Designing a minibinder against a bacterial SpoVT-AbrB domain-containing protein

The site on this bacterial SpoVT-AbrB domain-containing protein mixes exposed backbone, nonpolar side chains and charges of both signs. A binder has to cover the greasy parts without stranding polar groups that would otherwise be in water. All structures here come from modelling, and the effects on binding are predictions from scoring those models, not measurements.

Target: MSNIVVTSTGFRKFHAEINEGDNKDRRYDVTVPEELIRELKLTEDDLAKVVHQSFTFLLEREPTSSIMPQFSLDVISRYFPDYMETLRKRI

Starting design: SNAYMYLFLAQFESFLRKAGLVSPEVAEDFRRFKRALLDEDDEEAQRLFDEIMEKYRGKLEEEEVSMLEDNMKGFLEFRKEEKERERRQQ

Predicted structure:
Amino acid sequence: MSNIVVTSTGFRKFHAEINEGDNKDRRYDVTVPEELIRELKLTEDDLAKVVHQSFTFLLEREPTSSIMPQFSLDVISRYFPDYMETLRKRI
Amino acid sequence: SNAYMYLFLAQFESFLRKAGLVSPEVAEDFRRFKRALLDEDDEEAQRLFDEIMEKYRGKLEEEEVSMLEDNMKGFLEFRKEEKERERRQQ
């Protein structure tokens, strides 16, 4: 069971720390791009939740070691075509 | 799973497009880089990555350049761990 902690690090920028039970601490820095905010009709208050749900989505499909340490959330949909629809259902 | 590689390639391609780097020359440079990664030729991939960055970093934001360089290093470390895991299972 993964524990995902998301904190704001700046304008539309977030740090995610993921702990997978015993000793796996992985850290990520992500940006929430304007395109994603517009398409999902998000407010600034929604962004941390979106980051959390994005990592939930990724971990359902990949181990933490397969997620690069820095990225913009929009790249997820280019590899996982159901990302945007899945987010719409969970937000 | 090749998720790291494909997410990295998607991010890289996105930064190139944002910078207007869409010429046939850039496309061929990127194609060669992608091919090297798919062939697991990490030495050639690093060489091609460095070549692309030398040619085009001037059109990228400094934050984007730093991110691509860090992610490339992280990918090579990820690949080494994968190869070590495979060796231990034999």

The 90-residue binder presents helices 1 and 4 to the target. Each round alters the incumbent, the best design so far. Target residues are always identified as such; all others are the binder's.

Round 1. F78Y adds a hydroxyl to a helix 4 ring that rests against target S65 and S66. The score is essentially unchanged, and the starting design stays. Tyrosine touches the same serines, so the hydroxyl seems to be tolerated without adding anything.

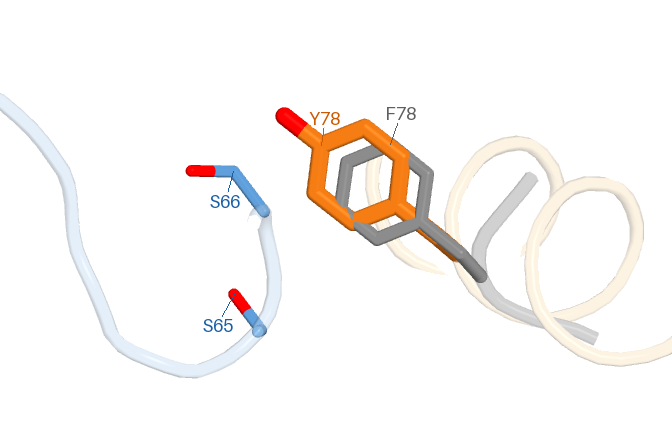
F78Y beside target S65 and S66, with the old side chain gray, the new one orange and target residues blue. Here and below, any dashes link polar atoms that lie close in one sampled model; the text follows the consensus of the predictions, so the two can differ.

Round 2. A3K lengthens a helix 1 residue lying against target E62 and Y79, while M67T shortens a helix 4 residue touching target Q70. The pair is predicted to strengthen binding and becomes the incumbent. K3 forms a salt bridge with target E62 and hydrogen-bonds to the target S66 backbone, and T67 hydrogen-bonds to target Q70. These polar gains may outweigh the hydrogen bonds lost by S1 and Y4, but neither substitution can be credited alone.

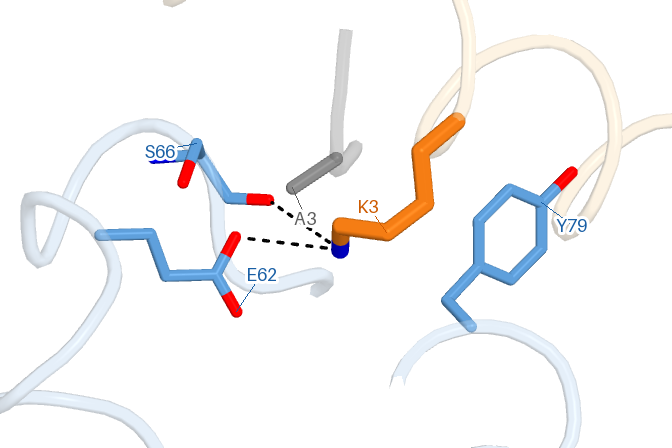
A3K with target E62, S66 and Y79.

Round 3. E63N and E81L remove acids from helix 4: E63 pairs with target K13, and E81 pairs with target R26 and hydrogen-bonds to target S65. The variant is far inferior by the score. Neither replacement keeps a lasting contact, which suggests that charge pairing matters at one or both positions.

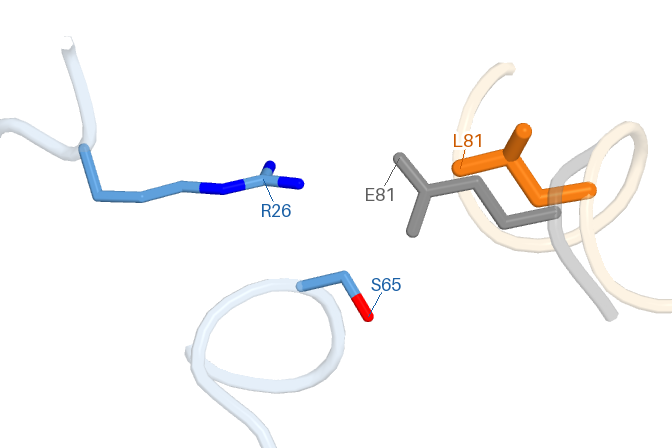
E81L with target R26 and S65.

Round 4. L7R puts a charge in helix 1 where leucine meets target M68, V75 and Y79. This is expected to hurt badly. The arginine reaches target E62, but K3 loses its salt bridge to that residue, and contacts from position 7 to target V75 and from F8 to target M68 disappear. The design apparently just trades one ion pair for another while spoiling nonpolar packing.

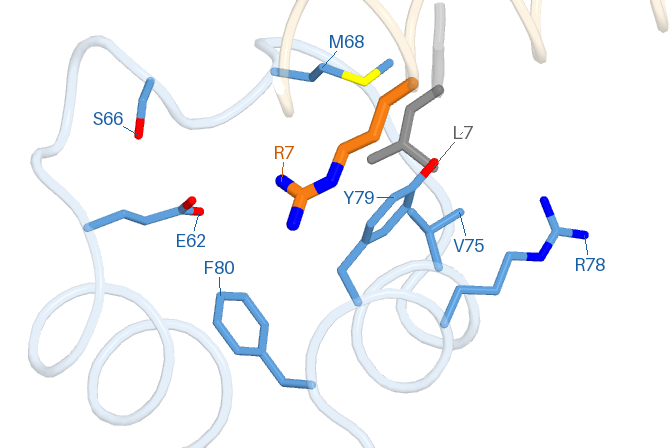
L7R among target E62, M68, V75, Y79 and their neighbours.

Round 5. E63K and E81R reverse the charges that pair with target K13 and R26. Predicted binding weakens greatly, and the model cannot place the binder reliably. Repulsion from those basic target residues is the likely cause, though the substitutions are not tested separately.

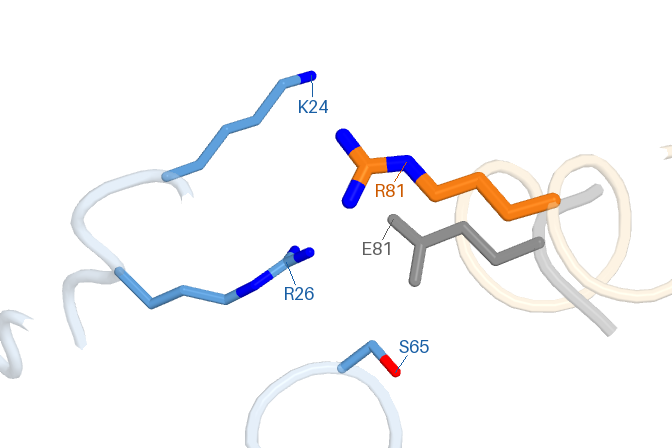
E81R laid onto the earlier design's pose, near target K24, R26 and S65.

Round 6. D70H replaces a helix 4 aspartate hydrogen-bonded to target Q70, and F78M replaces the ring against target S65 and S66. The result is much inferior by the score. Histidine touches target Q70 without the hydrogen bond, methionine only grazes the serines, and E81 loses its bond to target S65. A looser fit along helix 4 may be responsible.

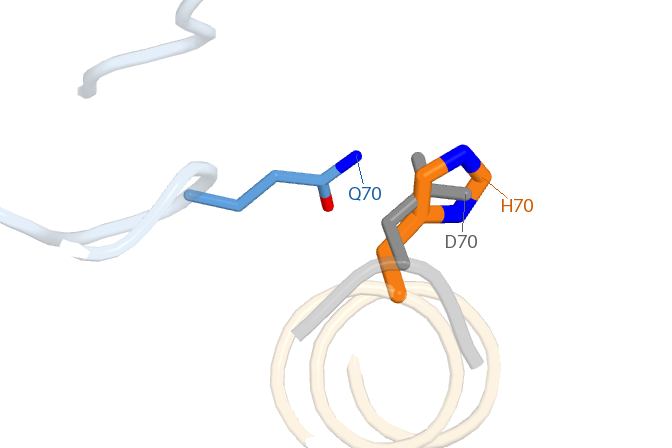
D70H beside target Q70.

Round 7. Y4P removes a helix 1 tyrosine lying along target S66, I67, M68 and P69, and F78Y again alters the ring by the target serines. Binding is predicted to weaken sharply, with no dependable pose. Because F78Y alone was neutral, suspicion falls on the proline, which gives up both the aromatic surface and a backbone NH.

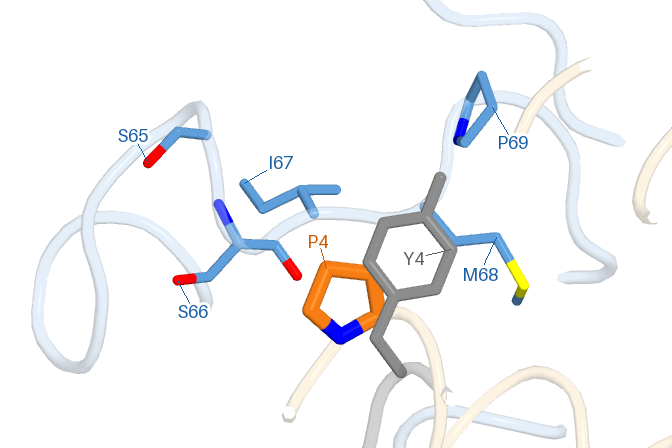
Y4P beside the target loop and helix spanning S65 to P69.

Round 8. K3S removes the lysine paired with target E62, while L7R replaces the leucine against target M68, V75 and Y79. The combination is expected to hurt severely, and no trustworthy complex emerges. Removing a possible competitor for target E62 does not rescue the arginine, consistent with position 7 needing a nonpolar side chain.

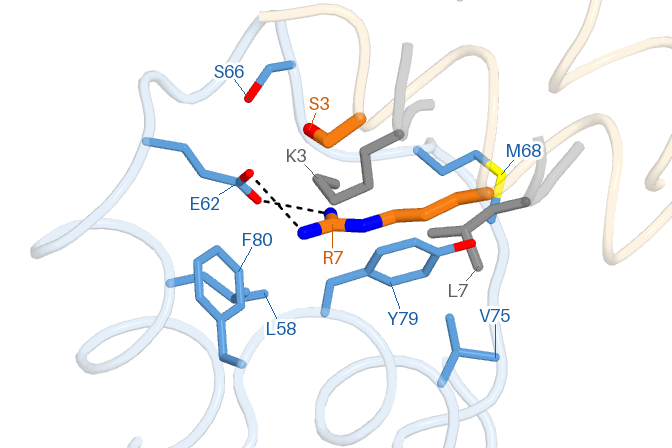
L7R and K3S with target residues including E62, S66, M68, V75 and Y79.

Round 9. Y6M and F8V remove rings from helix 1, where Y6 brushes target Y79 and F8 contacts target M68. By the score this is far inferior, and the binder's placement becomes uncertain. Valine may be too short to reach the methionine, or the pair may unsettle the helix; without a reliable pose, we cannot tell.

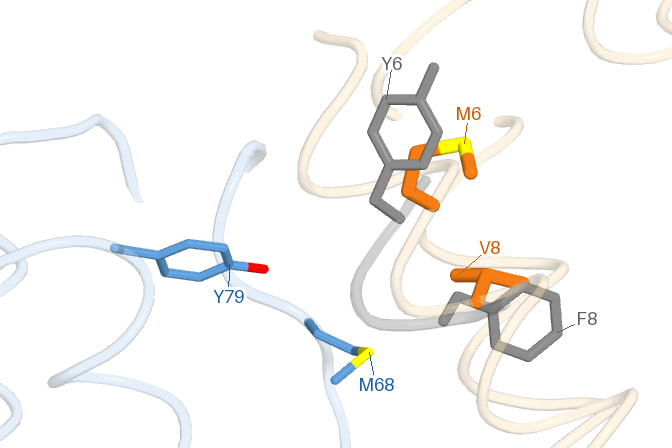
F8V and Y6M with target M68 and Y79.

Round 10. D70V exchanges the aspartate hydrogen-bonded to target Q70 for a branched hydrocarbon. It is predicted to strengthen binding and is carried forward. Valine lies against both target P69 and Q70, although L7 slips away from target M68 and V75. Covering the proline, with no carboxylate to strip of water, is plausibly worth more than the hydrogen bond.

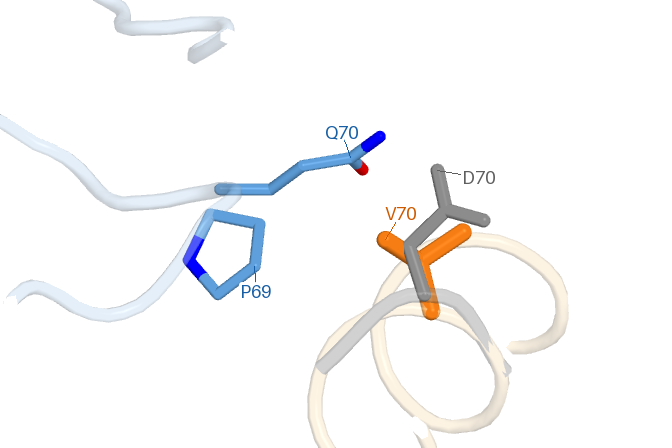
D70V against target P69 and Q70.

Round 11. E63D shortens the acid paired with target K13, and G74P replaces a helix 4 glycine that has no persistent target contact. The pair is expected to hurt greatly. The salt bridge survives and proline reaches target P69, but F8 leaves target M68 and F78 leaves the target serines. Proline may distort the helix, though the shorter acid could also contribute.

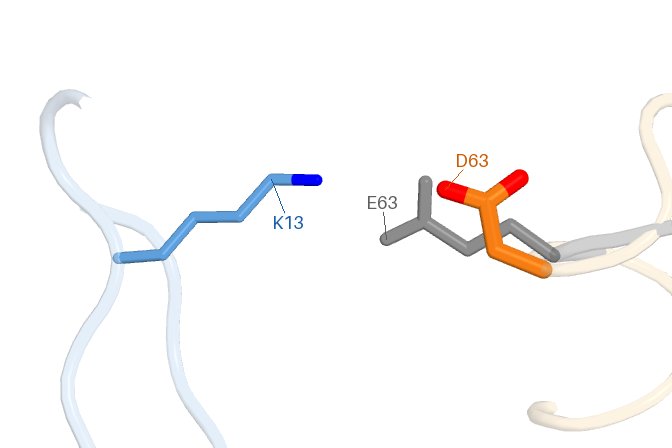
E63D with target K13.

Round 12. L7M changes a leucine now touching only target Y79, and V70A trims the valine against target P69 and Q70. The design is far inferior by the score. Methionine adds contacts with target M68 and V75, while alanine loses target P69. That loss fits the inference from round 10, but a cost from methionine cannot be excluded.

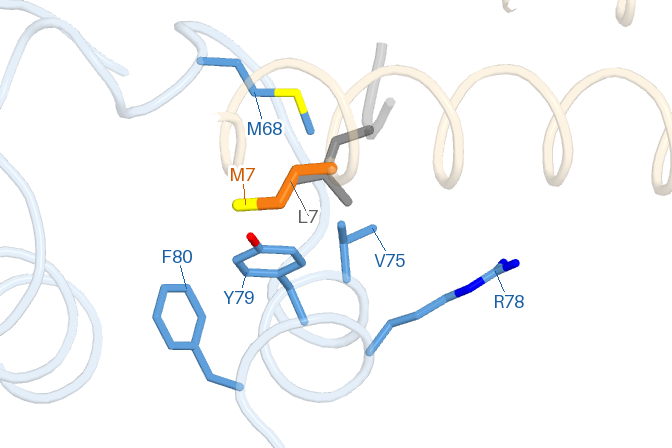
L7M among target M68, V75, R78, Y79 and F80.

Round 13. N2K alters an N-terminal loop residue with no regular target partner. K3A removes the lysine that bonds to target E62 and S66 and touches target Y79 and F80. Together they are predicted to strengthen binding, giving a new incumbent. K2 only skims target Y79, but A3 sits against target E62 and Y79, S1 regains its hydrogen bond to target E62, Y6 settles against target Y79, and L7 returns to target M68. Helix 1 may simply seat better; either way, the salt bridge from position 3 is dispensable here.

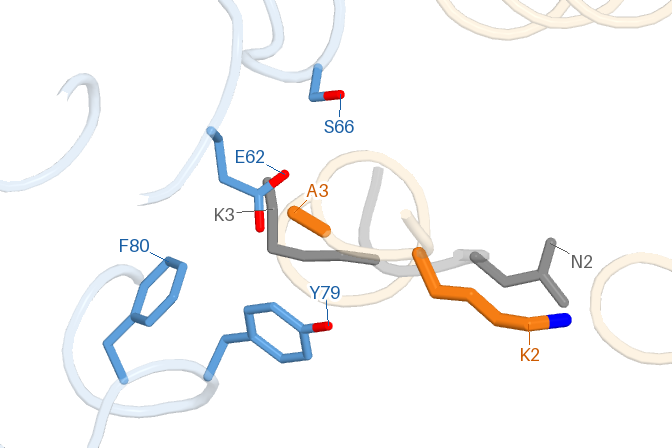
K3A and N2K with target E62, S66, Y79 and F80.

Round 14. Y4A cuts back the tyrosine that lies along target S66 to P69 and shares a backbone hydrogen bond with target S66. Predicted binding falls steeply, and the model finds no convincing arrangement. Alanine keeps its backbone NH and suits a helix, so the missing side chain is the probable cause.

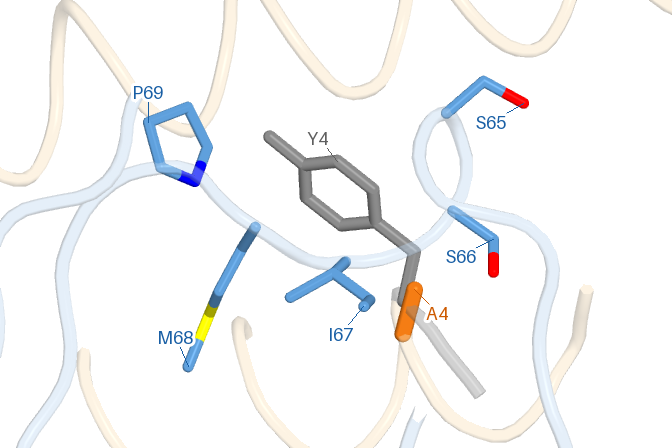
Y4A beside target S65, S66, I67, M68 and P69.

Round 15. P24G replaces a helix 2 proline that lies away from the interface. The score hardly moves, and the incumbent is kept. Glycine also makes no sustained target contact, and any added flexibility seems not to matter to the modelled interface.

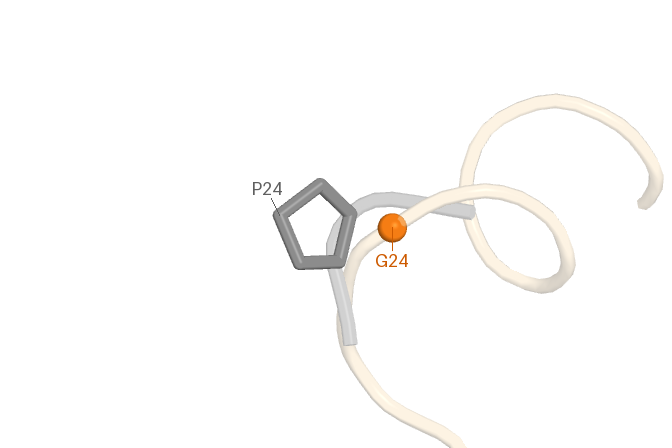
P24G, with no target residue close enough to be drawn.

Round 16. G74S adds a small side chain where glycine makes no lasting contact. This is expected to hurt. Serine touches target P69, as does N71, while Q11 abandons target V75 and the target S72 backbone for target M68 and the target Q70 backbone. Even a small group here may nudge the binder out of its preferred position.

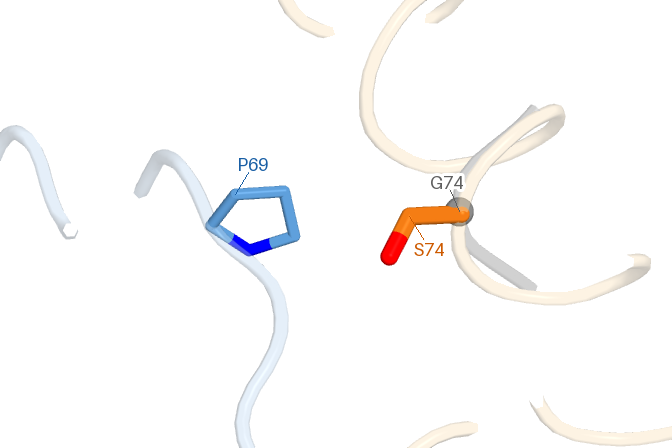
G74S next to target P69.

Round 17. G74S is combined with F78Y, changing that same glycine and a ring that now touches only target S65. The variant is inferior by the score. Tyrosine reaches target S66 as well, but serine again meets target P69, Q11 shifts as before, and A10 loses target V75. The tyrosine apparently cannot offset the serine.

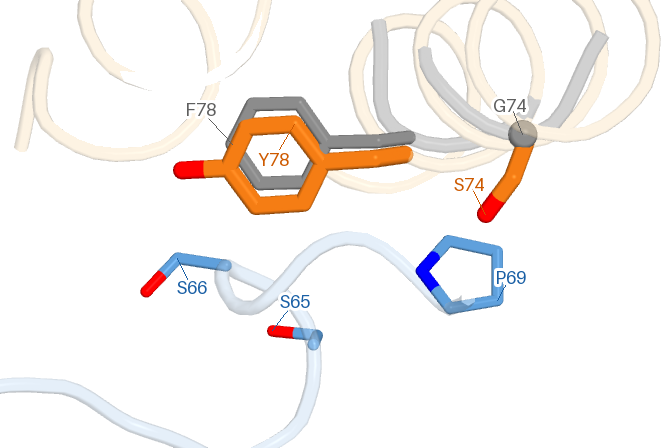
F78Y and G74S with target S65, S66 and P69.

Round 18. S14M in helix 1 joins G74S; neither original residue holds a contact with the target. The pair is predicted to weaken binding. Methionine reaches target V75 and R78, yet serine still meets target P69, A10 loses target V75, and Q11 loses its bond to target S72. The recurring shift points to G74S, leaving the value of methionine alone unknown.

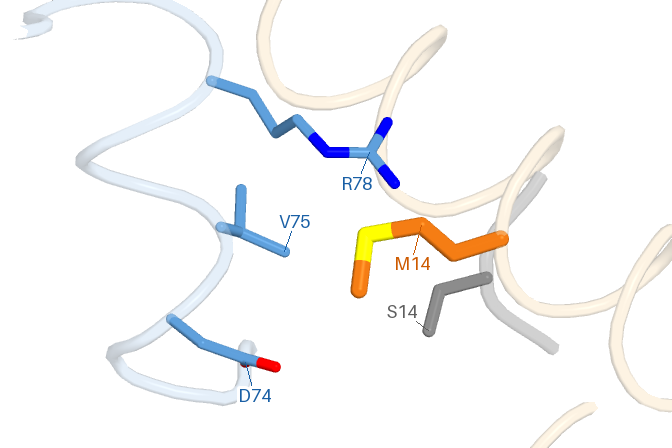
S14M near target D74, V75 and R78.

Round 19. Y4M puts a flexible nonpolar chain in place of the tyrosine along target S66 to P69. It is expected to hurt greatly. Methionine retains target S66, I67 and M68 but loses target P69 and the backbone hydrogen bond, while A10 and Q11 leave target V75. Hydrophobicity alone seems insufficient, and the broad ring probably sets how the helix sits.

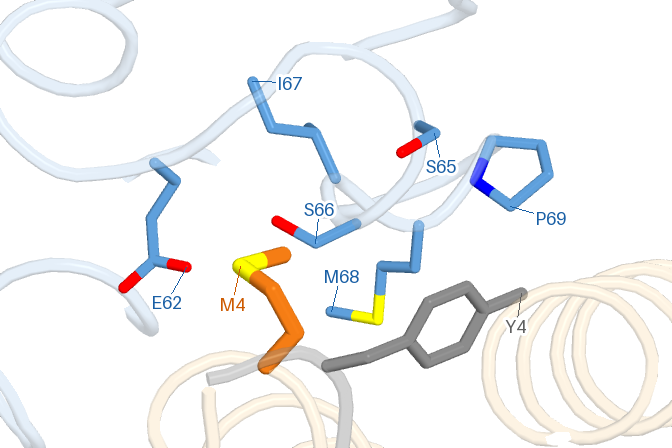
Y4M with target E62 and S65 through P69.

The best design overall comes from round 13. It carries N2K, M67T and D70V, with position 3 back to alanine. It is far superior to the start by the score, and its interface is modelled with confidence.

Final design: SKAYMYLFLAQFESFLRKAGLVSPEVAEDFRRFKRALLDEDDEEAQRLFDEIMEKYRGKLEEEEVSTLEVNMKGFLEFRKEEKERERRQQ

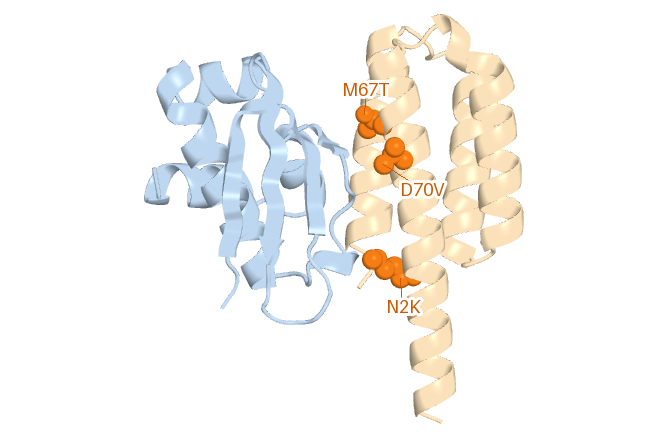
The final complex, with the target pale blue, the binder pale orange and side chains that differ from the start as orange spheres.

For this target, the predictions favor nonpolar cover over its S66 to P69 stretch and its neighbouring V75 and Y79. The clearest preferences are tyrosine at binder position 4, leucine over arginine at 7, and valine over aspartate at 70, where it reaches target P69. Position 74 does best as glycine, and 78 accepts phenylalanine or tyrosine. Evidence from paired substitutions also supports keeping the rings at 6 and 8, threonine at 67 beside target Q70, and acids at 63 and 81 near target K13 and R26. The models disfavor shrinking Y4, adding charge at 7, crowding position 74, and facing the target's basic residues with more positive charge. A new contact is not expected to help if it displaces the packing around it.